Designing a nanobody against a Plakobranchidae glutathione peroxidase

The surface this nanobody covers on its target, a glutathione peroxidase from Plakobranchidae, runs from a strand through a short helix into a loop. Around it lie the end of another helix, further loops and a stretch near the C-terminus. Nothing here is measured: every structure and every effect on binding is computed.

Target sequence: MIKKESAMDWKRTTWACSTKCLFVLLLCSLVSQCNCDNEEDFYSYTVKDIHGNKVSLEAYRGKVSLVANVASECGYTDNHYSGMVLLQQTFAHTGRFNVLAFPCNQFGEQEPGSDEEIYHFAHDKRKINFPLFAKVNVRDRDVDPAWLYLSRTSEEVPKWNFYKYLVNHNGHVINVWGPQVDPEDVREDIHRAILETYNHDQNNRDEF

Starting nanobody: EVQLVESGGGLVQAGGSLRLSCVASGISIKNLGMAWYRQPPGNERDWVATINPDRTYYADSVKGRFTVSRDNAKNTLYLQMNSLEPEDTATYYCWDATFQIWGQGTLVTVSS

The two are predicted to dock like this:
């Protein structure tokens, strides 16, 4: 298994090759060591909440997450905020689901406000019942590491506001939708992902 | 008014144990993901442990020494800290992952 494959023996790479081969092998070994020794998933990343506090996404591990890049001044805004509020409410009783909303100004400059202004739009005007994070970049330059994980592992980079990534309880992306898909239309996928958390819990209960 | 209130911090010698409590009021924690964070002096706030909803997760630095749990009837989150080290010295905060509410913190000082 990938977990059992520890870092390559750097001694092998330093004395076995020509200068060009050694350089390439060393780079591969370093990348492999940094990434392969610790399994990364969406919940292993640290982000900032909308108030600027550093928070670990480990706090959402074991739940299903619908992760969305949001904007306050988009034609999709009203429908998506209302739909995401409804999804959060619908599955609240399970304790196994959250919408995770990340403001992003990269598409049409439709999230231009400060984090404080975005907070007031989301909480005072839209009455959200789900977590809200600090504004991030989701593509191109200075991409938030958690968002780079989402796009890289799903092979889907956001192309507009309100891309939605469904992340299972282990932090793996299992579905992606663009803004043309309403939040309500992904309800059944969320429900199935939540059901999988119960099967996982039953298996792990035997280990304790 | 929604509040999270930590207690149980104090001065303890290395190798000792402490139990922190976080009492919630104004919300029920039953179905919420809850977490402990800590802020060492002069450093940023770091994640310590999560309970979500019945599963627990720990930062590598505390795995095997700390245990997070909760009592839904008392609406209280706990952190049992064993084999404490001077590096565990920090202000400990509880946090609700859904509504993103922070407690005021409780100071833990671990002496050599």

Residues are numbered sequentially along each chain, not by an antibody scheme. At the start, the binder's framework residues Y37, E44, W47 and W102 lie along the target from N53 to E58. The binder's CDR1 loop reaches target H93 and G95, while CDR2 meets target A59, R61 and K63 and forms salt bridges with R96 and D201. CDR3 contacts target residues including Y60, P131 and L132. Each mutant is made from, and compared with, the current lead, meaning the best design so far.

Q: Could P53->F boost the binder's affinity for the target?

A: Yes, it is predicted to boost binding, and the mutant becomes the current lead. This CDR2 proline only grazes target G95, whereas phenylalanine rests against target K63 and R96. Their long side chains plausibly offer the ring a good packing surface, though nearby contacts also shift.

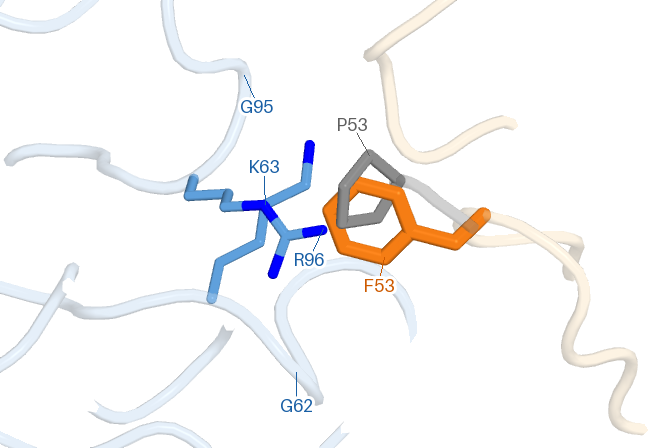
P53->F, with the old side chain gray, the new one orange, and target G62, K63, G95 and R96 blue. Throughout, dashed lines are the polar contacts of just the one model drawn; the discussion ignores those that don't recur across predictions.

Q: Is N52->Y likely to harm binding?

A: Yes, the predicted harm is large. In CDR2, asparagine hydrogen-bonds to the backbone of target A59 and R61. Tyrosine instead lies along target R61, G62 and K63 and bonds to the G62 backbone, apparently a poor exchange for the small amide's fit.

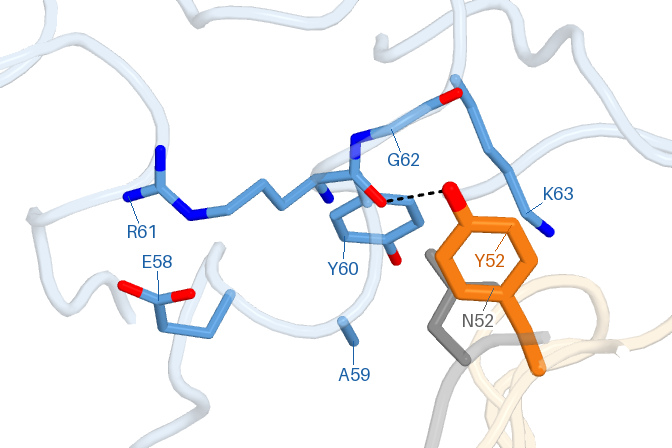
N52->Y beside target A59, R61, G62 and K63.

Q: Could Y57->W give the binder a tighter hold?

A: No, the modelled hold stays similar, and the lead keeps tyrosine. Both rings at this CDR2 position lean on target R61. Tryptophan gives up a contact with target E58, seemingly at little cost.

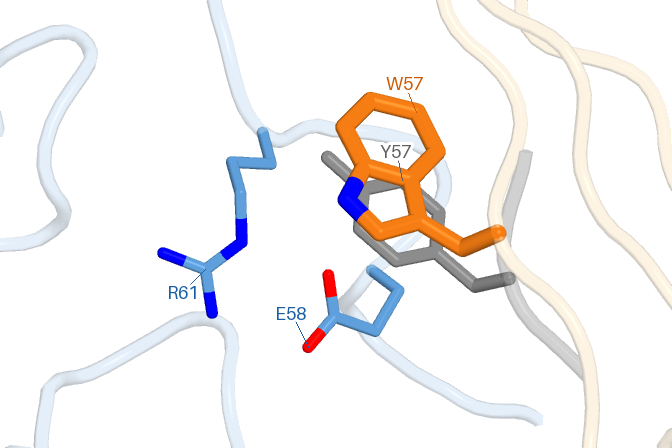
Y57->W with target E58 and R61.

Q: Does the W95->I mutant enhance binding?

A: Yes, it enhances predicted binding and becomes the current lead, carrying F53 forward. The CDR3 tryptophan touches target V55 and A59, while isoleucine has no lasting target contact. Elsewhere, binder N31 engages target H93 and binder W47 meets target E58, while some contacts fade, including that of binder F53 with target K63. Removing bulk may let the surrounding interface settle better.

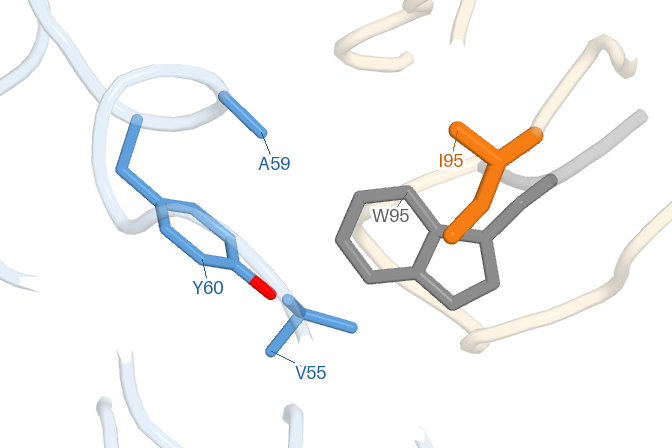
W95->I near target V55, A59 and Y60.

Q: Does F53->P do anything to binding at all?

A: Yes, it greatly weakens predicted binding. In the current lead, phenylalanine sits against target G62 and R96. Proline reaches only target G95, and binder N52 loses its hydrogen bond to target A59. The ring therefore seems to remain valuable alongside binder I95.

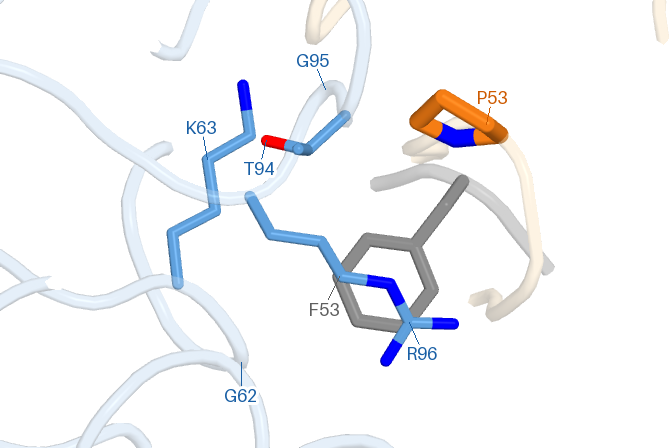
F53->P among target G62, K63, G95 and R96.

Q: Could Y57->I boost affinity?

A: No, it is predicted to reduce binding sharply. Isoleucine, like tyrosine, touches target R61, but binder T50 loses its hydrogen bond and packing with target E58. The tyrosine may help position this part of CDR2.

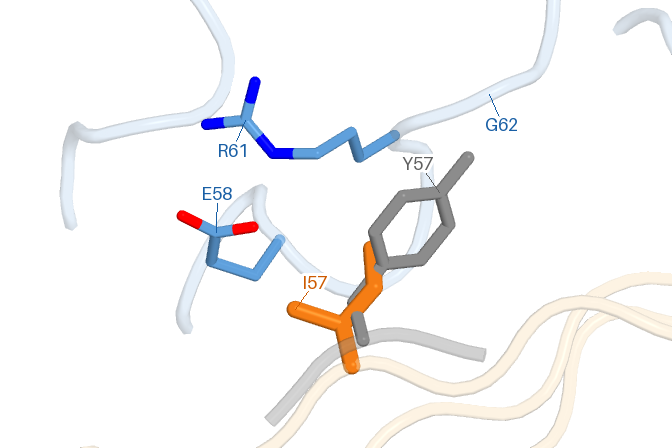
Y57->I beside target E58, R61 and G62.

Q: Is G33->T likely to be harmful?

A: Yes, it is expected to be very harmful. The CDR1 glycine scarcely reaches target K63, and threonine adds a hydrogen bond to it. However, binder T50 leaves target E58, and binder R55 comes near the like-charged target R96. Making room for a side chain may cost more than the new bond returns.

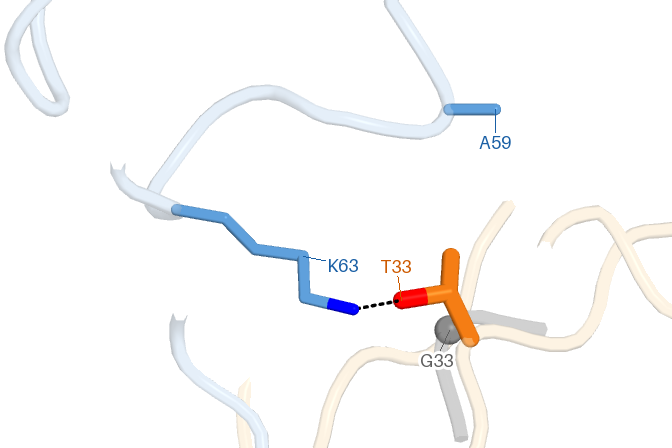
G33->T with target A59 and K63.

Q: Could N52->Y tighten the hold now that the lead carries I95?

A: No, the computed hold is much looser. Asparagine bonds to the backbone of target A59 and R61 and touches K63. The tyrosine mutant cannot be placed reliably on the target, so its contacts are unknown.

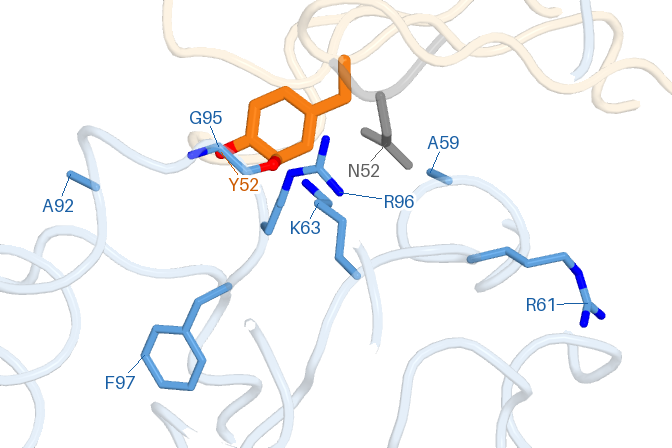
N52->Y near target A59, R61, K63 and R96.

Q: Does the Q100->F mutant enhance binding?

A: No, predicted binding falls steeply. This CDR3 glutamine nestles against target P131 and L132 and hydrogen-bonds to the L132 backbone. Phenylalanine spreads over target D49, V55, P131 and F133 but cannot make that bond, and binder T50 loses its bond to target E58. The broader packing apparently fails to compensate.

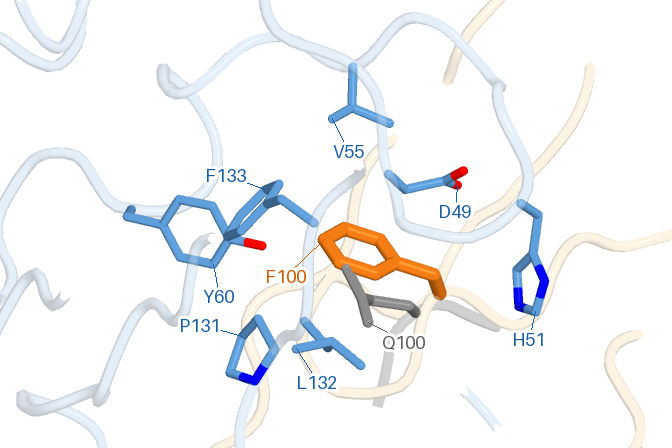
Q100->F among target D49, V55, P131, L132 and F133.

Q: Does T50->K have any effect on binding?

A: Yes, it is predicted to weaken it severely. In CDR2, threonine fits against target E58 and A59 and bonds to the E58 backbone. A long, charged lysine may not fit there, but the mutant yields no dependable model of the complex to confirm this.

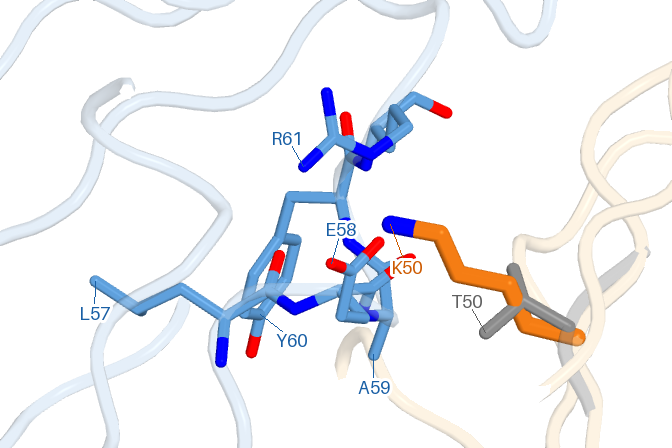
T50->K laid onto the earlier design's pose, with target E58, A59, Y60 and R61.

Q: Could F99->H boost the binder's affinity?

A: No, binding is expected to stay level, and the lead keeps phenylalanine. This CDR3 ring touches target N129, whereas histidine finds no consistent partner. That contact probably contributes little.

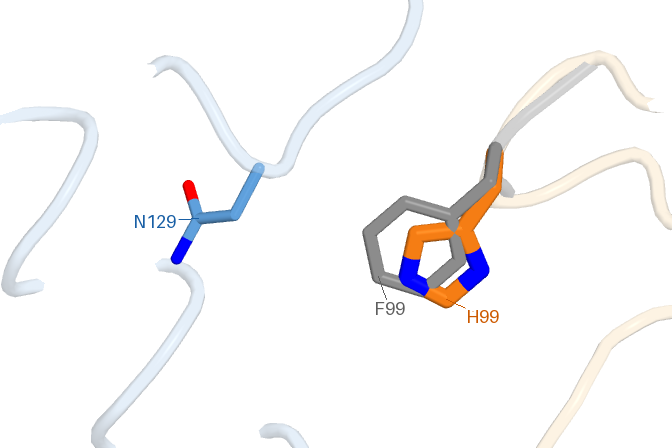
F99->H beside target N129.

Q: Is N52->S likely to hurt binding?

A: Yes, the predicted loss is large. Serine only brushes target R61 and K63, without asparagine's bonds to the backbone of target A59 and R61. With serine shorter and tyrosine bulkier, the site seems to favor asparagine's particular reach and geometry.

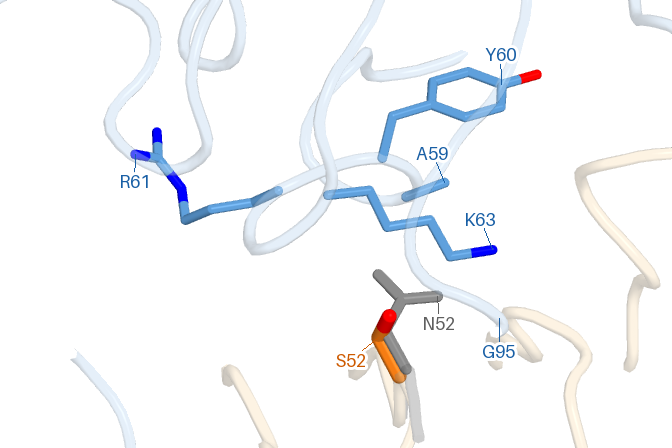
N52->S with target A59, R61 and K63.

Q: Could Y57->W give a tighter hold with I95 in place?

A: No, the modelled hold is far looser. Tryptophan keeps tyrosine's contact with target R61 and adds G62, while binder R55 and T98 gain hydrogen bonds to target H200 and N98, respectively. These contacts do not explain the drop. The same substitution is neutral in the earlier lead, so its predicted effect depends on the rest of the binder.

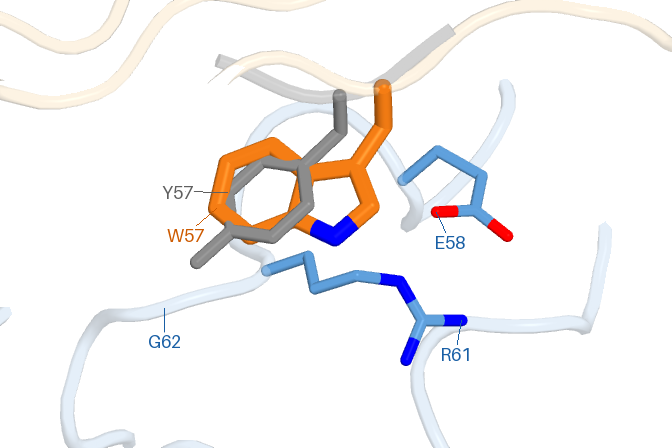
Y57->W near target E58, R61 and G62.

Q: Does the Y57->L mutant enhance binding?

A: No, it greatly reduces computed binding. Leucine still meets target R61, but binder T50 parts from target E58, as it does with isoleucine. New hydrogen bonds from binder T98 and W102 do not appear to make up for this. Across the mutants at this position, merely touching target R61 seems insufficient.

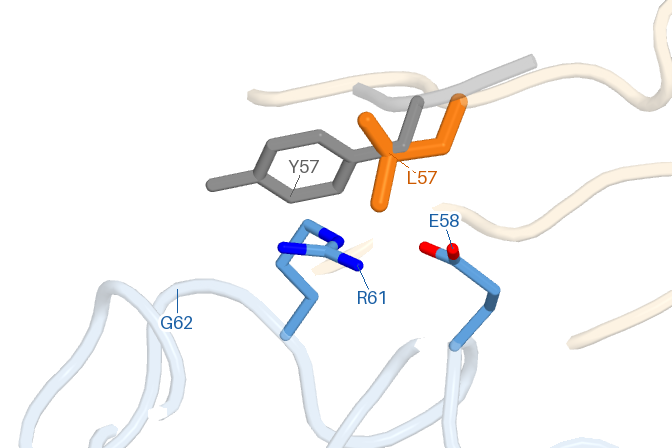
Y57->L with target E58, R61 and G62.

Q: Does F53->V change binding at all?

A: Yes, predicted binding is much weaker. Valine touches target G95 in place of G62 and R96, and binder N52 loses its bond to target A59. Like proline, valine is probably too short to stand in for the ring.

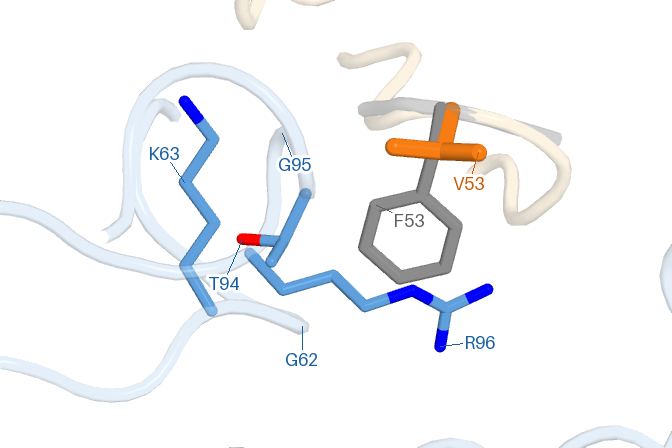
F53->V beside target G62, G95 and R96.

Q: Could F53->L boost affinity?

A: No, a large drop is predicted. Leucine retains target R96 but trades G62 for G95, and binder T50 no longer rests on target E58. Together with proline and valine, this suggests that the ring's size and flat shape matter beyond its hydrophobicity.

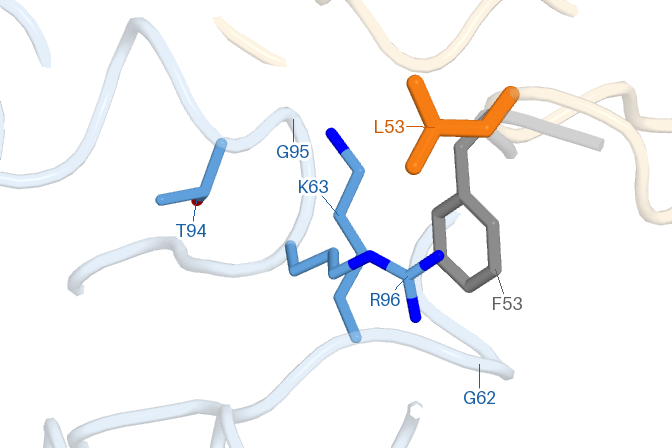
F53->L among target G62, G95 and R96.

Q: Is T50->I likely to harm binding?

A: Yes, it is expected to do considerable harm. Isoleucine contacts target S56 and A59 but lacks the hydroxyl that lets threonine bond to the target E58 backbone. Hydrogen bonds from binder N31, Y37 and N52 also rearrange. Taken with lysine, this points to a need for a small polar residue.

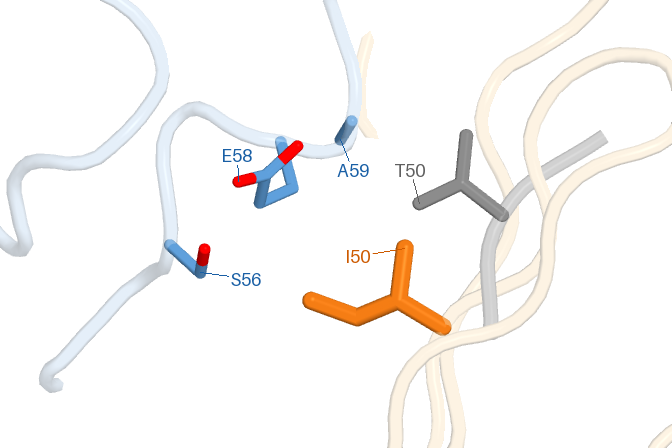
T50->I near target S56, E58 and A59.

Q: Could G33->F give the binder a tighter hold?

A: No, the predicted hold is much looser. Glycine lies just within reach of target K63, while the mutant's placement is too uncertain to read contacts from. Since threonine also fares badly, there may be little room for a side chain here.

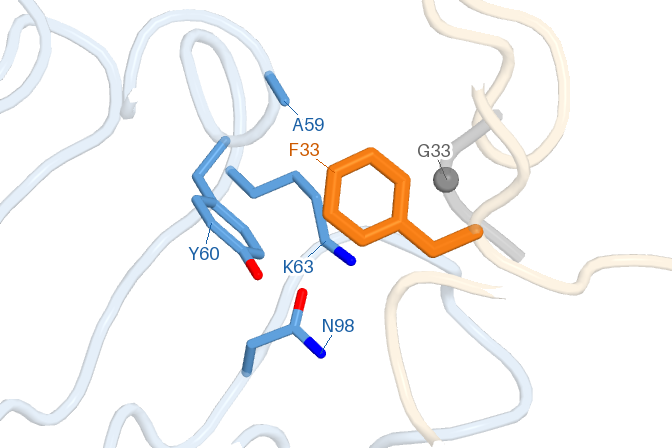
G33->F with target A59, Y60, K63 and N98.

The best design overall carries P53->F + W95->I. It is predicted to bind far better than the starting nanobody, and its interface is modelled with confidence.

Final nanobody: EVQLVESGGGLVQAGGSLRLSCVASGISIKNLGMAWYRQPPGNERDWVATINFDRTYYADSVKGRFTVSRDNAKNTLYLQMNSLEPEDTATYYCIDATFQIWGQGTLVTVSS

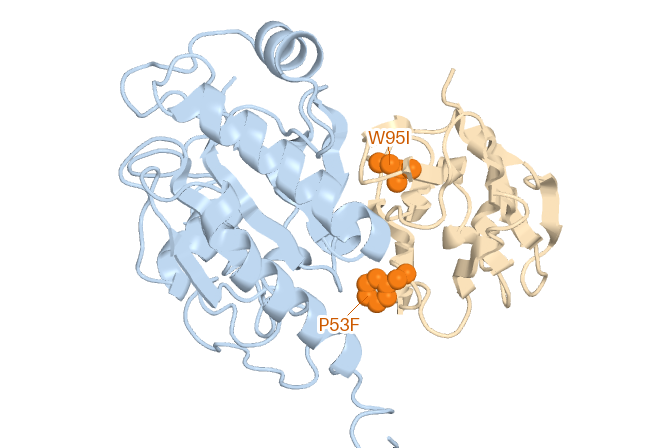
The final complex, with the target pale blue, the binder pale orange, and the side chains from P53->F + W95->I as orange spheres.

Against this target, the predictions favor polar side chains that reach exposed backbone: binder T50 to target E58, binder N52 to target A59 and R61, and binder Q100 to target L132. They also favor particular rings in CDR2, with phenylalanine at 53 against target G62 and R96, and tyrosine at 57 against target R61. Less bulk is preferred at binder 33, where glycine does best, and at 95, where isoleucine outperforms tryptophan. Binder 99 tolerates histidine. The framework contacts along the target strand and the salt bridge from binder R55 to target D201 persist, though no mutant tests them directly.

The predictions argue against adding a side chain at binder 33, putting lysine or isoleucine at 50, resizing the asparagine at 52, replacing the rings at 53 or 57 with aliphatic residues, or enlarging 57 to tryptophan. They also discourage trading the hydrogen bonds from binder 50, 52 or 100 to the target backbone for extra packing.